Scientist: The target is the bacterial protein RnfH: MISIIIAYSTPEKQVEIPLTVEESCTLVVAVKRSGILQQFPEINLSQAIVGIHNKRTALDAGLRDGDRIEIYRPLTMDPKQARLLRAKRGKIRRMVRGEAG

The starting minibinder is: SDDPNYELLAVKPVFVTLLDKKYFLQIFTYRDPDGEEFALGVIELPDGNIGFEVPLDENGEPKPLSEKQKEAIEKVIAQ

The two are predicted to dock like this:
């Protein structure tokens, strides 16, 4: 058995759920077992970006004792905005939220 | 939403105090096609987002926002 944490942060709240799982448990199974998807119905795990200790990680990844799994909000930066910011380095920019192209 | 030209390596959510208010900052670390790592920060506002580049330290971790960078962001928020 290993001890892990499932985390999700929004501007309004930050949640951490401690969980004990078998050593063979994958990231996706641990997230589903934690109950966090029921608590935050806006999470679409099949399209979500997840990480362990802030590093992007695959859903089928194995886990180690002490891992902190974080589910990130739906994207706040799209690829076009990322390229624009990269090209204008050093500038603070207002960004129009997600226009369908 | 993955950009095939930029590989998303990491996401770091951080709460930051600006103008005596708490804001939600997400810092995205990417690798470009040349293998260079860089970080971009986004602060969510009710009427849109603010984006900026965040310097990385020698270990590839986002540096804390400098006071000068905070002042620049605060000016944009106050507009």
């Amino acid at each position: 058995m290993i001890s892990i944490i499932i985390a999700y942060s929004t501007p309004e709240k930050q949640v951490e759920i401690p969980l004990t799982v078998e050593e063979s448990c994958t990231l996706v199974v641990a997230v589903k077992r934690s109950g966090i998807l029921q608590q935050f119905p806006e999470i679409n795990l099949s399209q979500a970006i997840v990480g362990i200790h802030n590093k992007r990680t695959a859903l089928d990844a194995g886990l180690r004792d002490g891992d902190r799994i974080e589910i990130y909000r739906p994207l706040t930066m799209d690829p076009k905005q990322a390229r624009l910011l990269r090209a204008k380095r050093g500038k603070i920019r207002r960004m129009v939220r997600g226009e369908a192209g | 939403s993955d950009d095939p030209n930029y590989e998303l390596l990491a996401v770091k959510p951080v709460f930051v105090t600006l103008l005596d208010k708490k804001y939600f900052l997400q810092i995205f670390t990417y690798r470009d096609p040349d293998g260079e790592e860089f970080a971009l920060g986004v602060i969510e506002l009710p009427d849109g987002n603010i984006g900026f580049e965040v310097p990385l330290d020698e270990n590839g971790e986002p540096k804390p926002l400098s006071e000068k960078q905070k002042e620049a962001i605060e000016k944009v928020i106050a507009q």

Colleague: All structures and binding outcomes here are computed, not measured.

Scientist: Does N49F leave the target bound more firmly than the starting design does?

Colleague: No, just as firmly, by prediction. Binder position 49, on strand 4, keeps its backbone hydrogen bond with target Met95. The phenylalanine adds packing against target Gln81 and Met95, without a clear payoff, so the starting design remains the running best.

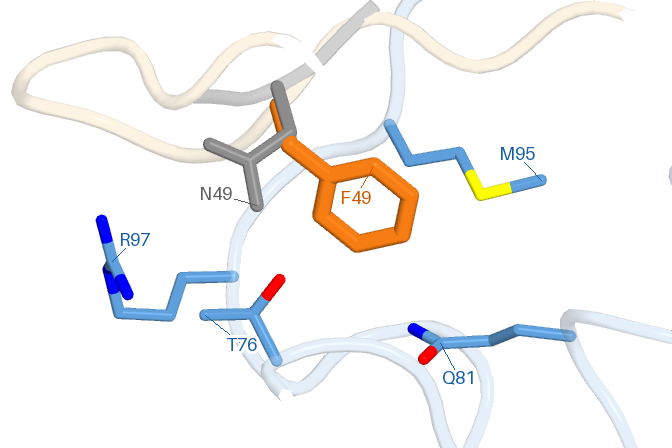
N49F near target Gln81 and Met95, with the old side chain gray, the new one orange and target residues blue. The close-ups each come from a single predicted structure, whose polar contacts are dashed; the discussion ignores those that don't recur across predictions.

Scientist: Compared with the running best, does the F24W mutant have improved binding?

Colleague: No, predicted binding declines. Phe24, on binder strand 2, nestles against target Ser9, Thr10, Pro11 and Arg73. Tryptophan yields no reliable pose, perhaps because its larger ring fits that spot poorly.

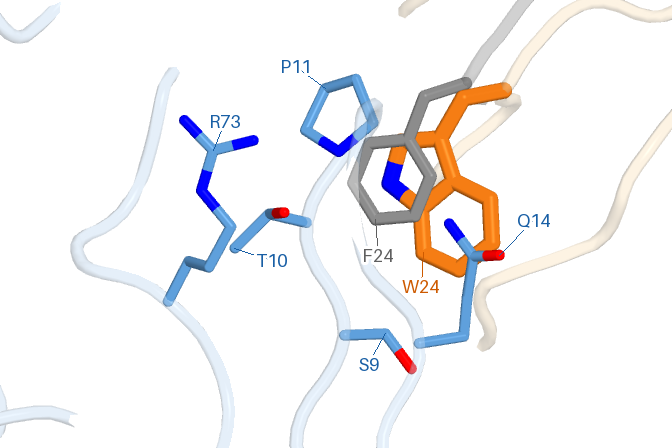
F24W beside target Ser9, Thr10, Pro11 and Arg73.

Scientist: Is F15T a stronger binder than the running best?

Colleague: No, it is predicted to be weaker. Phe15, on binder strand 1, rests against target Pro11, and aromatic rings stack well on proline. Threonine is probably too short to replace that contact, though the mutant's placement is uncertain.

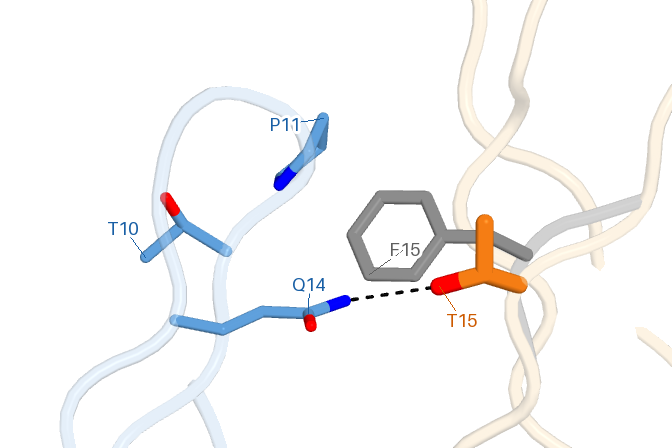
F15T near target Thr10, Pro11 and Gln14.

Scientist: Quick check on E53D: gain, loss or wash?

Colleague: A predicted wash. Glu53, on binder strand 4, only grazes target Arg86, Arg89 and Gly90. The shorter aspartate keeps the negative charge, lies against Arg89 and hydrogen-bonds to the Gly90 backbone, but earns no place in the running best.

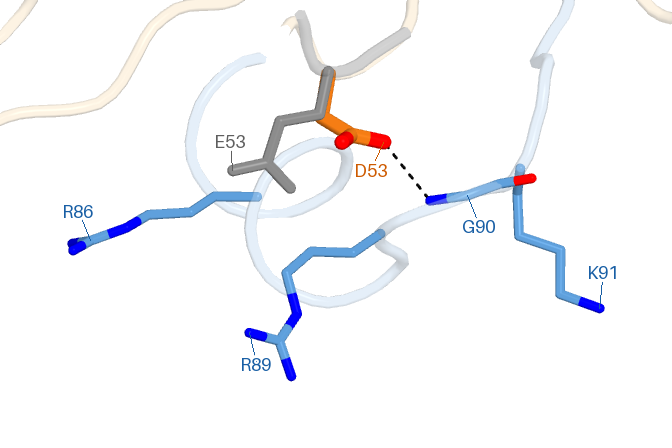
E53D near target Arg86, Arg89 and Gly90.

Scientist: True or false: D3V would boost affinity.

Colleague: False; predicted affinity stays level. Asp3, in the binder's opening loop, forms a salt bridge with target Arg83. Valine gives that up and merely brushes target Pro79, Lys80 and Arg83, so the bridge seems dispensable.

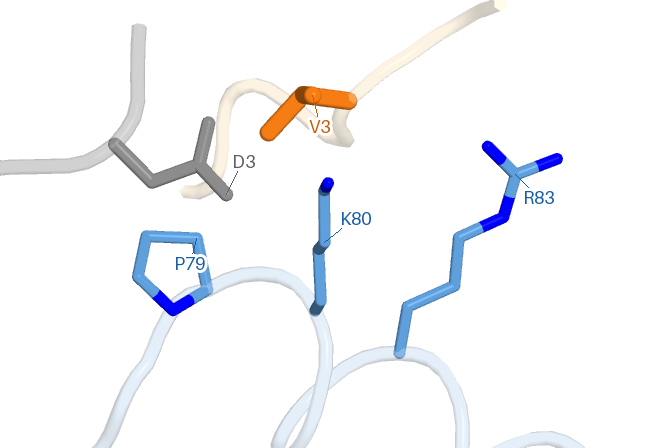
D3V near target Pro79, Lys80 and Arg83, with the old binder laid onto the new pose.

Scientist: Does I50W hold the target more firmly than the running best?

Colleague: No, less firmly in the model. Ile50, on binder strand 4, has little contact with the target's Ile92 to Met95 stretch, but both its neighbours form backbone hydrogen bonds there. Tryptophan's bulk may disturb that pairing, although no dependable pose emerges to show it.

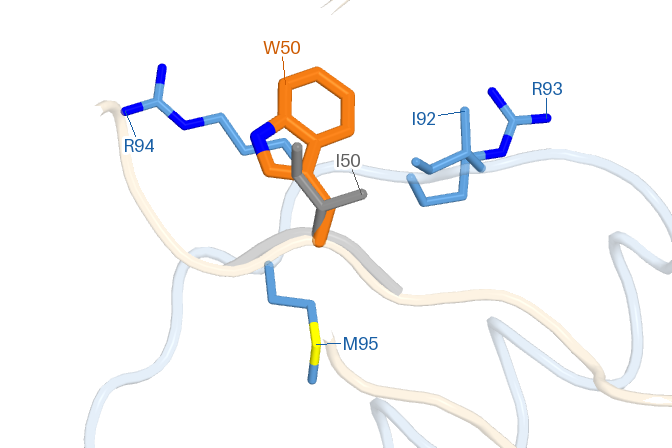
I50W alongside target Ile92, Arg93, Arg94 and Met95.

Scientist: Does E44R improve binding over the running best?

Colleague: No, computed binding declines. Glu44, on binder strand 3, forms a salt bridge with target Arg73 and touches target Thr76. The mutant's pose is uncertain, but reversing the charge presumably turns attraction into repulsion.

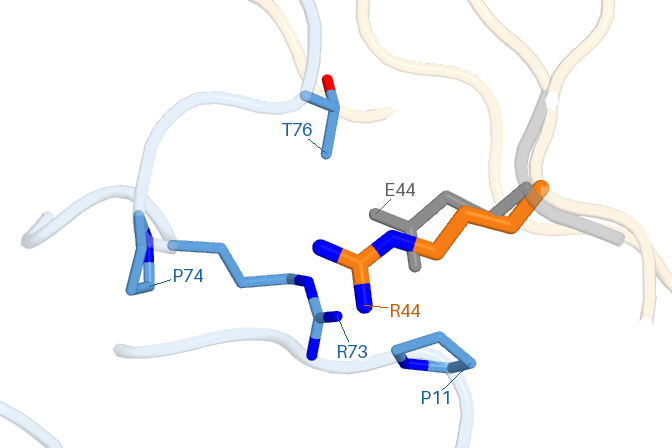
E44R near target Arg73 and Thr76, with the mutant laid onto the earlier design's pose.

Scientist: Is the mutant with both D3L and F15Y a stronger binder?

Colleague: Yes, it is predicted to be stronger and becomes the running best. Binder Leu3 trades the salt bridge for nonpolar contact with target Pro79 and Ala82. Binder Tyr15 keeps a ring on target Pro11, adds packing against Gln14, and hydrogen-bonds to the target backbone at Thr10, Lys13 and Gln14, plausibly through its hydroxyl. Since the changes come together, neither can take the credit alone.

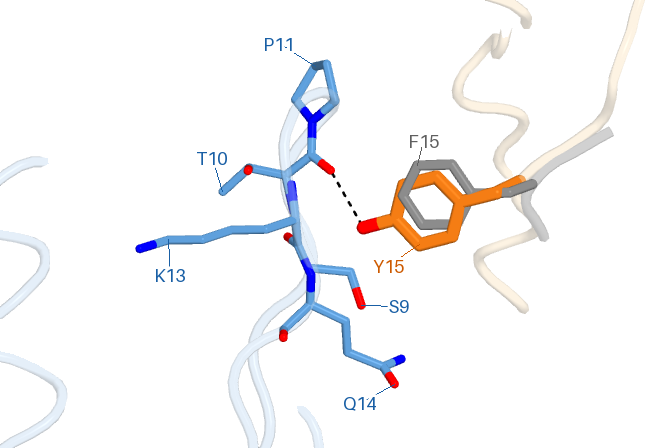
F15Y with target Thr10, Pro11, Lys13 and Gln14.

Scientist: And F38L: gain, loss or wash?

Colleague: The prediction is a wash. Phe38, on binder strand 3, leans on target Arg86, whereas leucine makes no lasting target contact. The ring appears nonessential, though the running best keeps it.

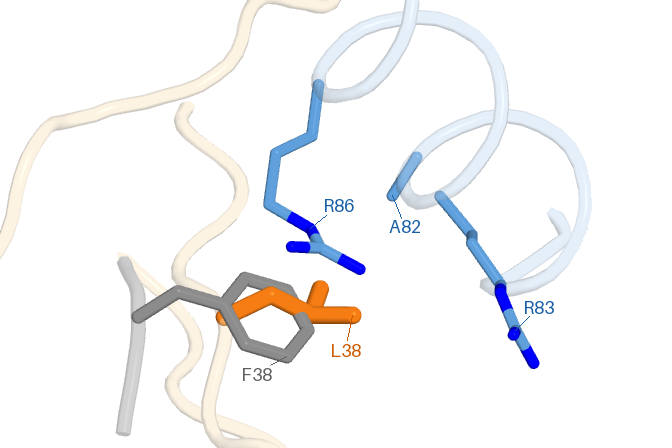
F38L near target Ala82, Arg83 and Arg86.

Scientist: True or false: L9E with F52D would raise affinity.

Colleague: False; predicted affinity falls sharply, and the complex has no trustworthy pose. Leu9, on binder strand 1, pairs its backbone with target Arg56, while Phe52, on strand 4, covers target Ile92. Both changes replace a hydrophobic side chain with a charge, which could unsettle the strands or spoil the Ile92 contact. Their shares can't be separated.

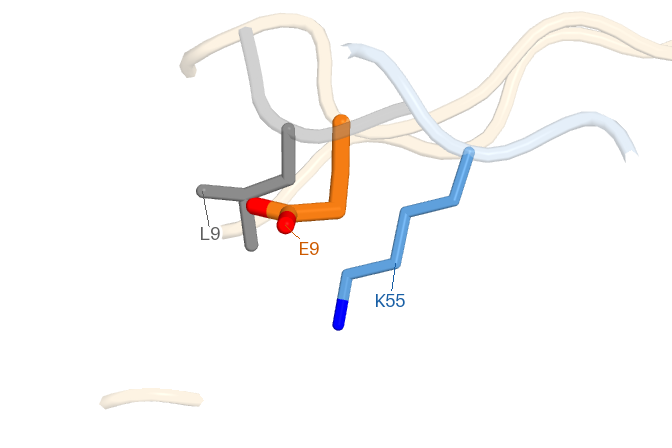
L9E near target Lys55.

Scientist: With Leu3 and Tyr15 now in the binder, does N49F make it hold the target more firmly?

Colleague: Yes, more firmly by prediction, and it joins the running best. Binder Phe49 retains the backbone bond to target Met95 and packs against Gln81 and Met95 as before, but now also against target Thr76 and Met77. The ring may be better seated between the two methionines, which would explain why a previously neutral change helps here.

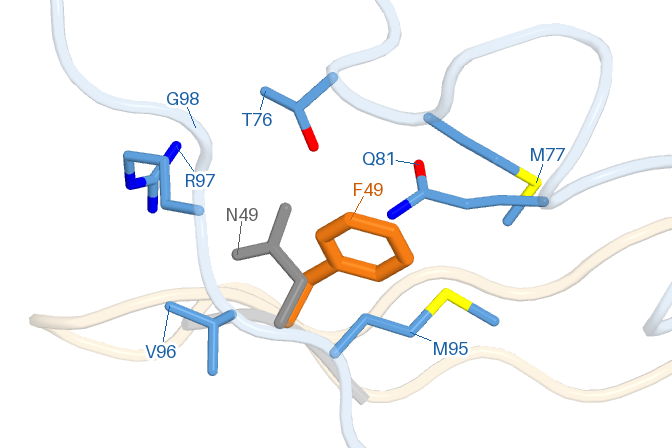
N49F among target Thr76, Met77, Gln81 and Met95.

Scientist: Does V11I with F28E improve binding?

Colleague: No, predicted binding is on a par, so neither is kept. On binder strand 1, Ile11 preserves valine's backbone pairing with target Asn54 and extends its packing from target Tyr72 to Ile49 and Leu75. On strand 2, Glu28 touches target Leu75 as phenylalanine did, though a charged group suits leucine less. The changes could be neutral or could offset each other.

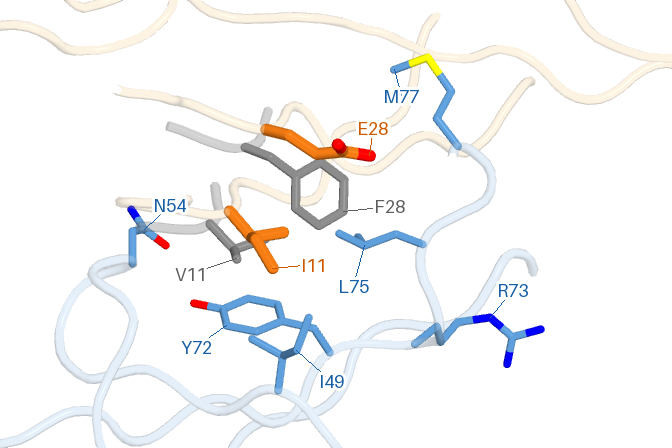
V11I and F28E near target Ile49, Asn54, Tyr72 and Leu75.

Scientist: Is K12F a stronger binder than the running best?

Colleague: Yes, stronger in the model, and it is carried forward. Lysine and phenylalanine at this position on binder strand 1 both lie against target Asn54, and binder Val11 loses a hydrogen bond to target Tyr72, so the contacts don't explain the gain. Shedding a positive charge near target Lys55 and Arg56 might help.

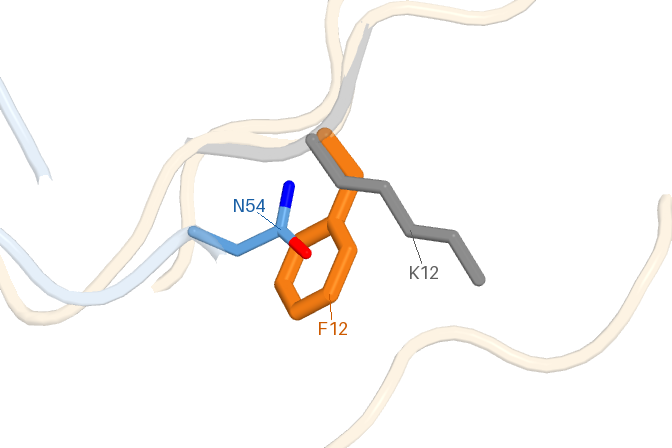
K12F beside target Asn54.

Scientist: What about L9G: gain, loss or wash?

Colleague: A large predicted loss. Binder Gly9 still makes leucine's backbone bond with target Arg56, but nearby binder Val11 loses its hydrogen bonds to target Asn54. Leucine probably steadies the strand in a way that flexible glycine cannot, so a side chain can matter even when the contact runs through the backbone.

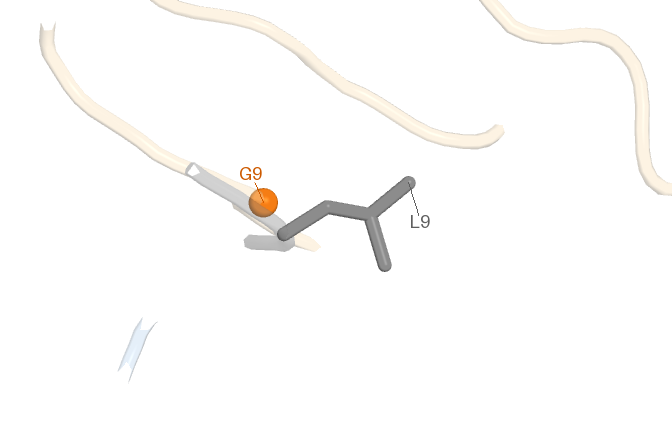
L9G, with no target residue close enough to be drawn.

Scientist: True or false: F12S with V42T would boost affinity.

Colleague: False; predicted affinity drops steeply. Binder Ser12 scarcely reaches target Asn54, where phenylalanine packed. On binder strand 3, Val42 only skims target Leu75, Thr76 and Met77, and threonine skims just Met77. Lost packing at 12 or added polarity at 42 could be responsible, but neither change is isolated.

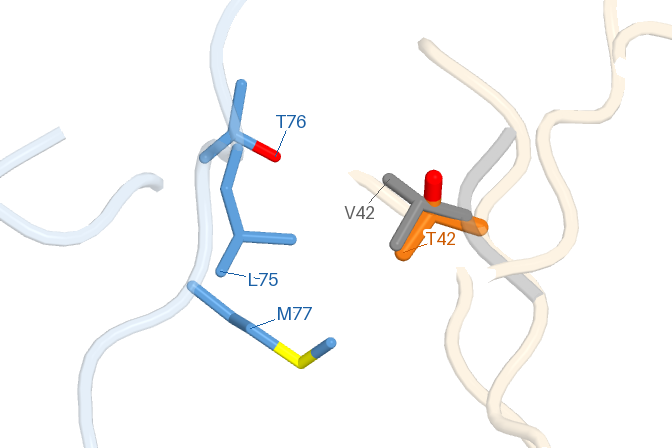
V42T near target Leu75, Thr76 and Met77.

Scientist: Does F24M leave the target bound more firmly?

Colleague: No, less firmly, as computed. Binder Met24 touches the same target residues as phenylalanine: Ser9, Thr10, Pro11 and Arg73. With tryptophan also faring worse, this site seems to favor a flat, rigid ring of phenylalanine's size.

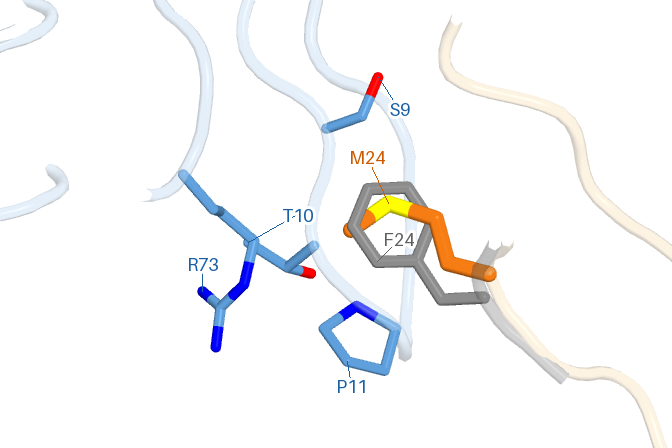
F24M against target Ser9, Thr10, Pro11 and Arg73.

Scientist: Which design is best overall?

Colleague: The one carrying D3L, K12F, F15Y and N49F, which is predicted to bind far better than the start and has a confidently modelled interface: SDLPNYELLAVFPVYVTLLDKKYFLQIFTYRDPDGEEFALGVIELPDGFIGFEVPLDENGEPKPLSEKQKEAIEKVIAQ

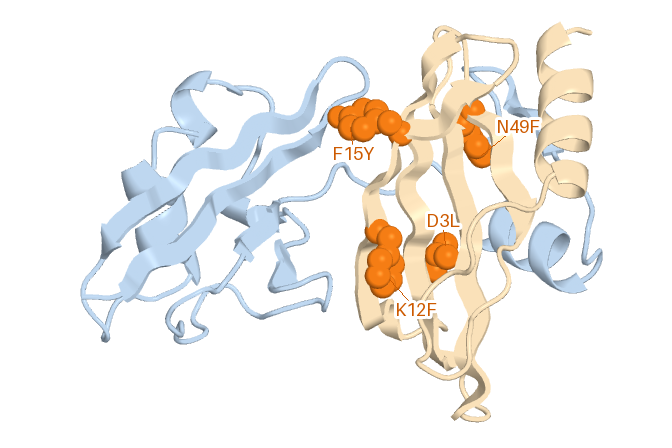
The final complex, with the target pale blue, the binder pale orange and the side chains that differ from the start as orange spheres.

Scientist: So what does this target want from a binder?

Colleague: The predictions favor backbone pairing on two fronts: binder positions 9 and 11 with target Arg56 and Asn54, and binder positions 49 and 51 with target Met95 and Arg93. Around those, they favor aromatic rings, with phenylalanine at 12 against target Asn54, at 24 against target Pro11 and Arg73 and, in the improved background, at 49 between the target's methionines. Tyr15 and Leu3 help as a pair, and the binder's Leu9 and Phe52 are best left hydrophobic.

Acidic side chains complement the target's arginines, most clearly binder Glu44 opposite Arg73. Binder Asp32 and Glu36 also meet target Arg86, and Asp47 meets target Arg94, though none of these is varied. Positions 3, 38 and 53 tolerate the substitutions tried. The predictions argue against glycine at 9, threonine at 15, tryptophan or methionine at 24, arginine at 44 and tryptophan at 50, and most strongly, along with that glycine, against the pairs L9E with F52D and F12S with V42T.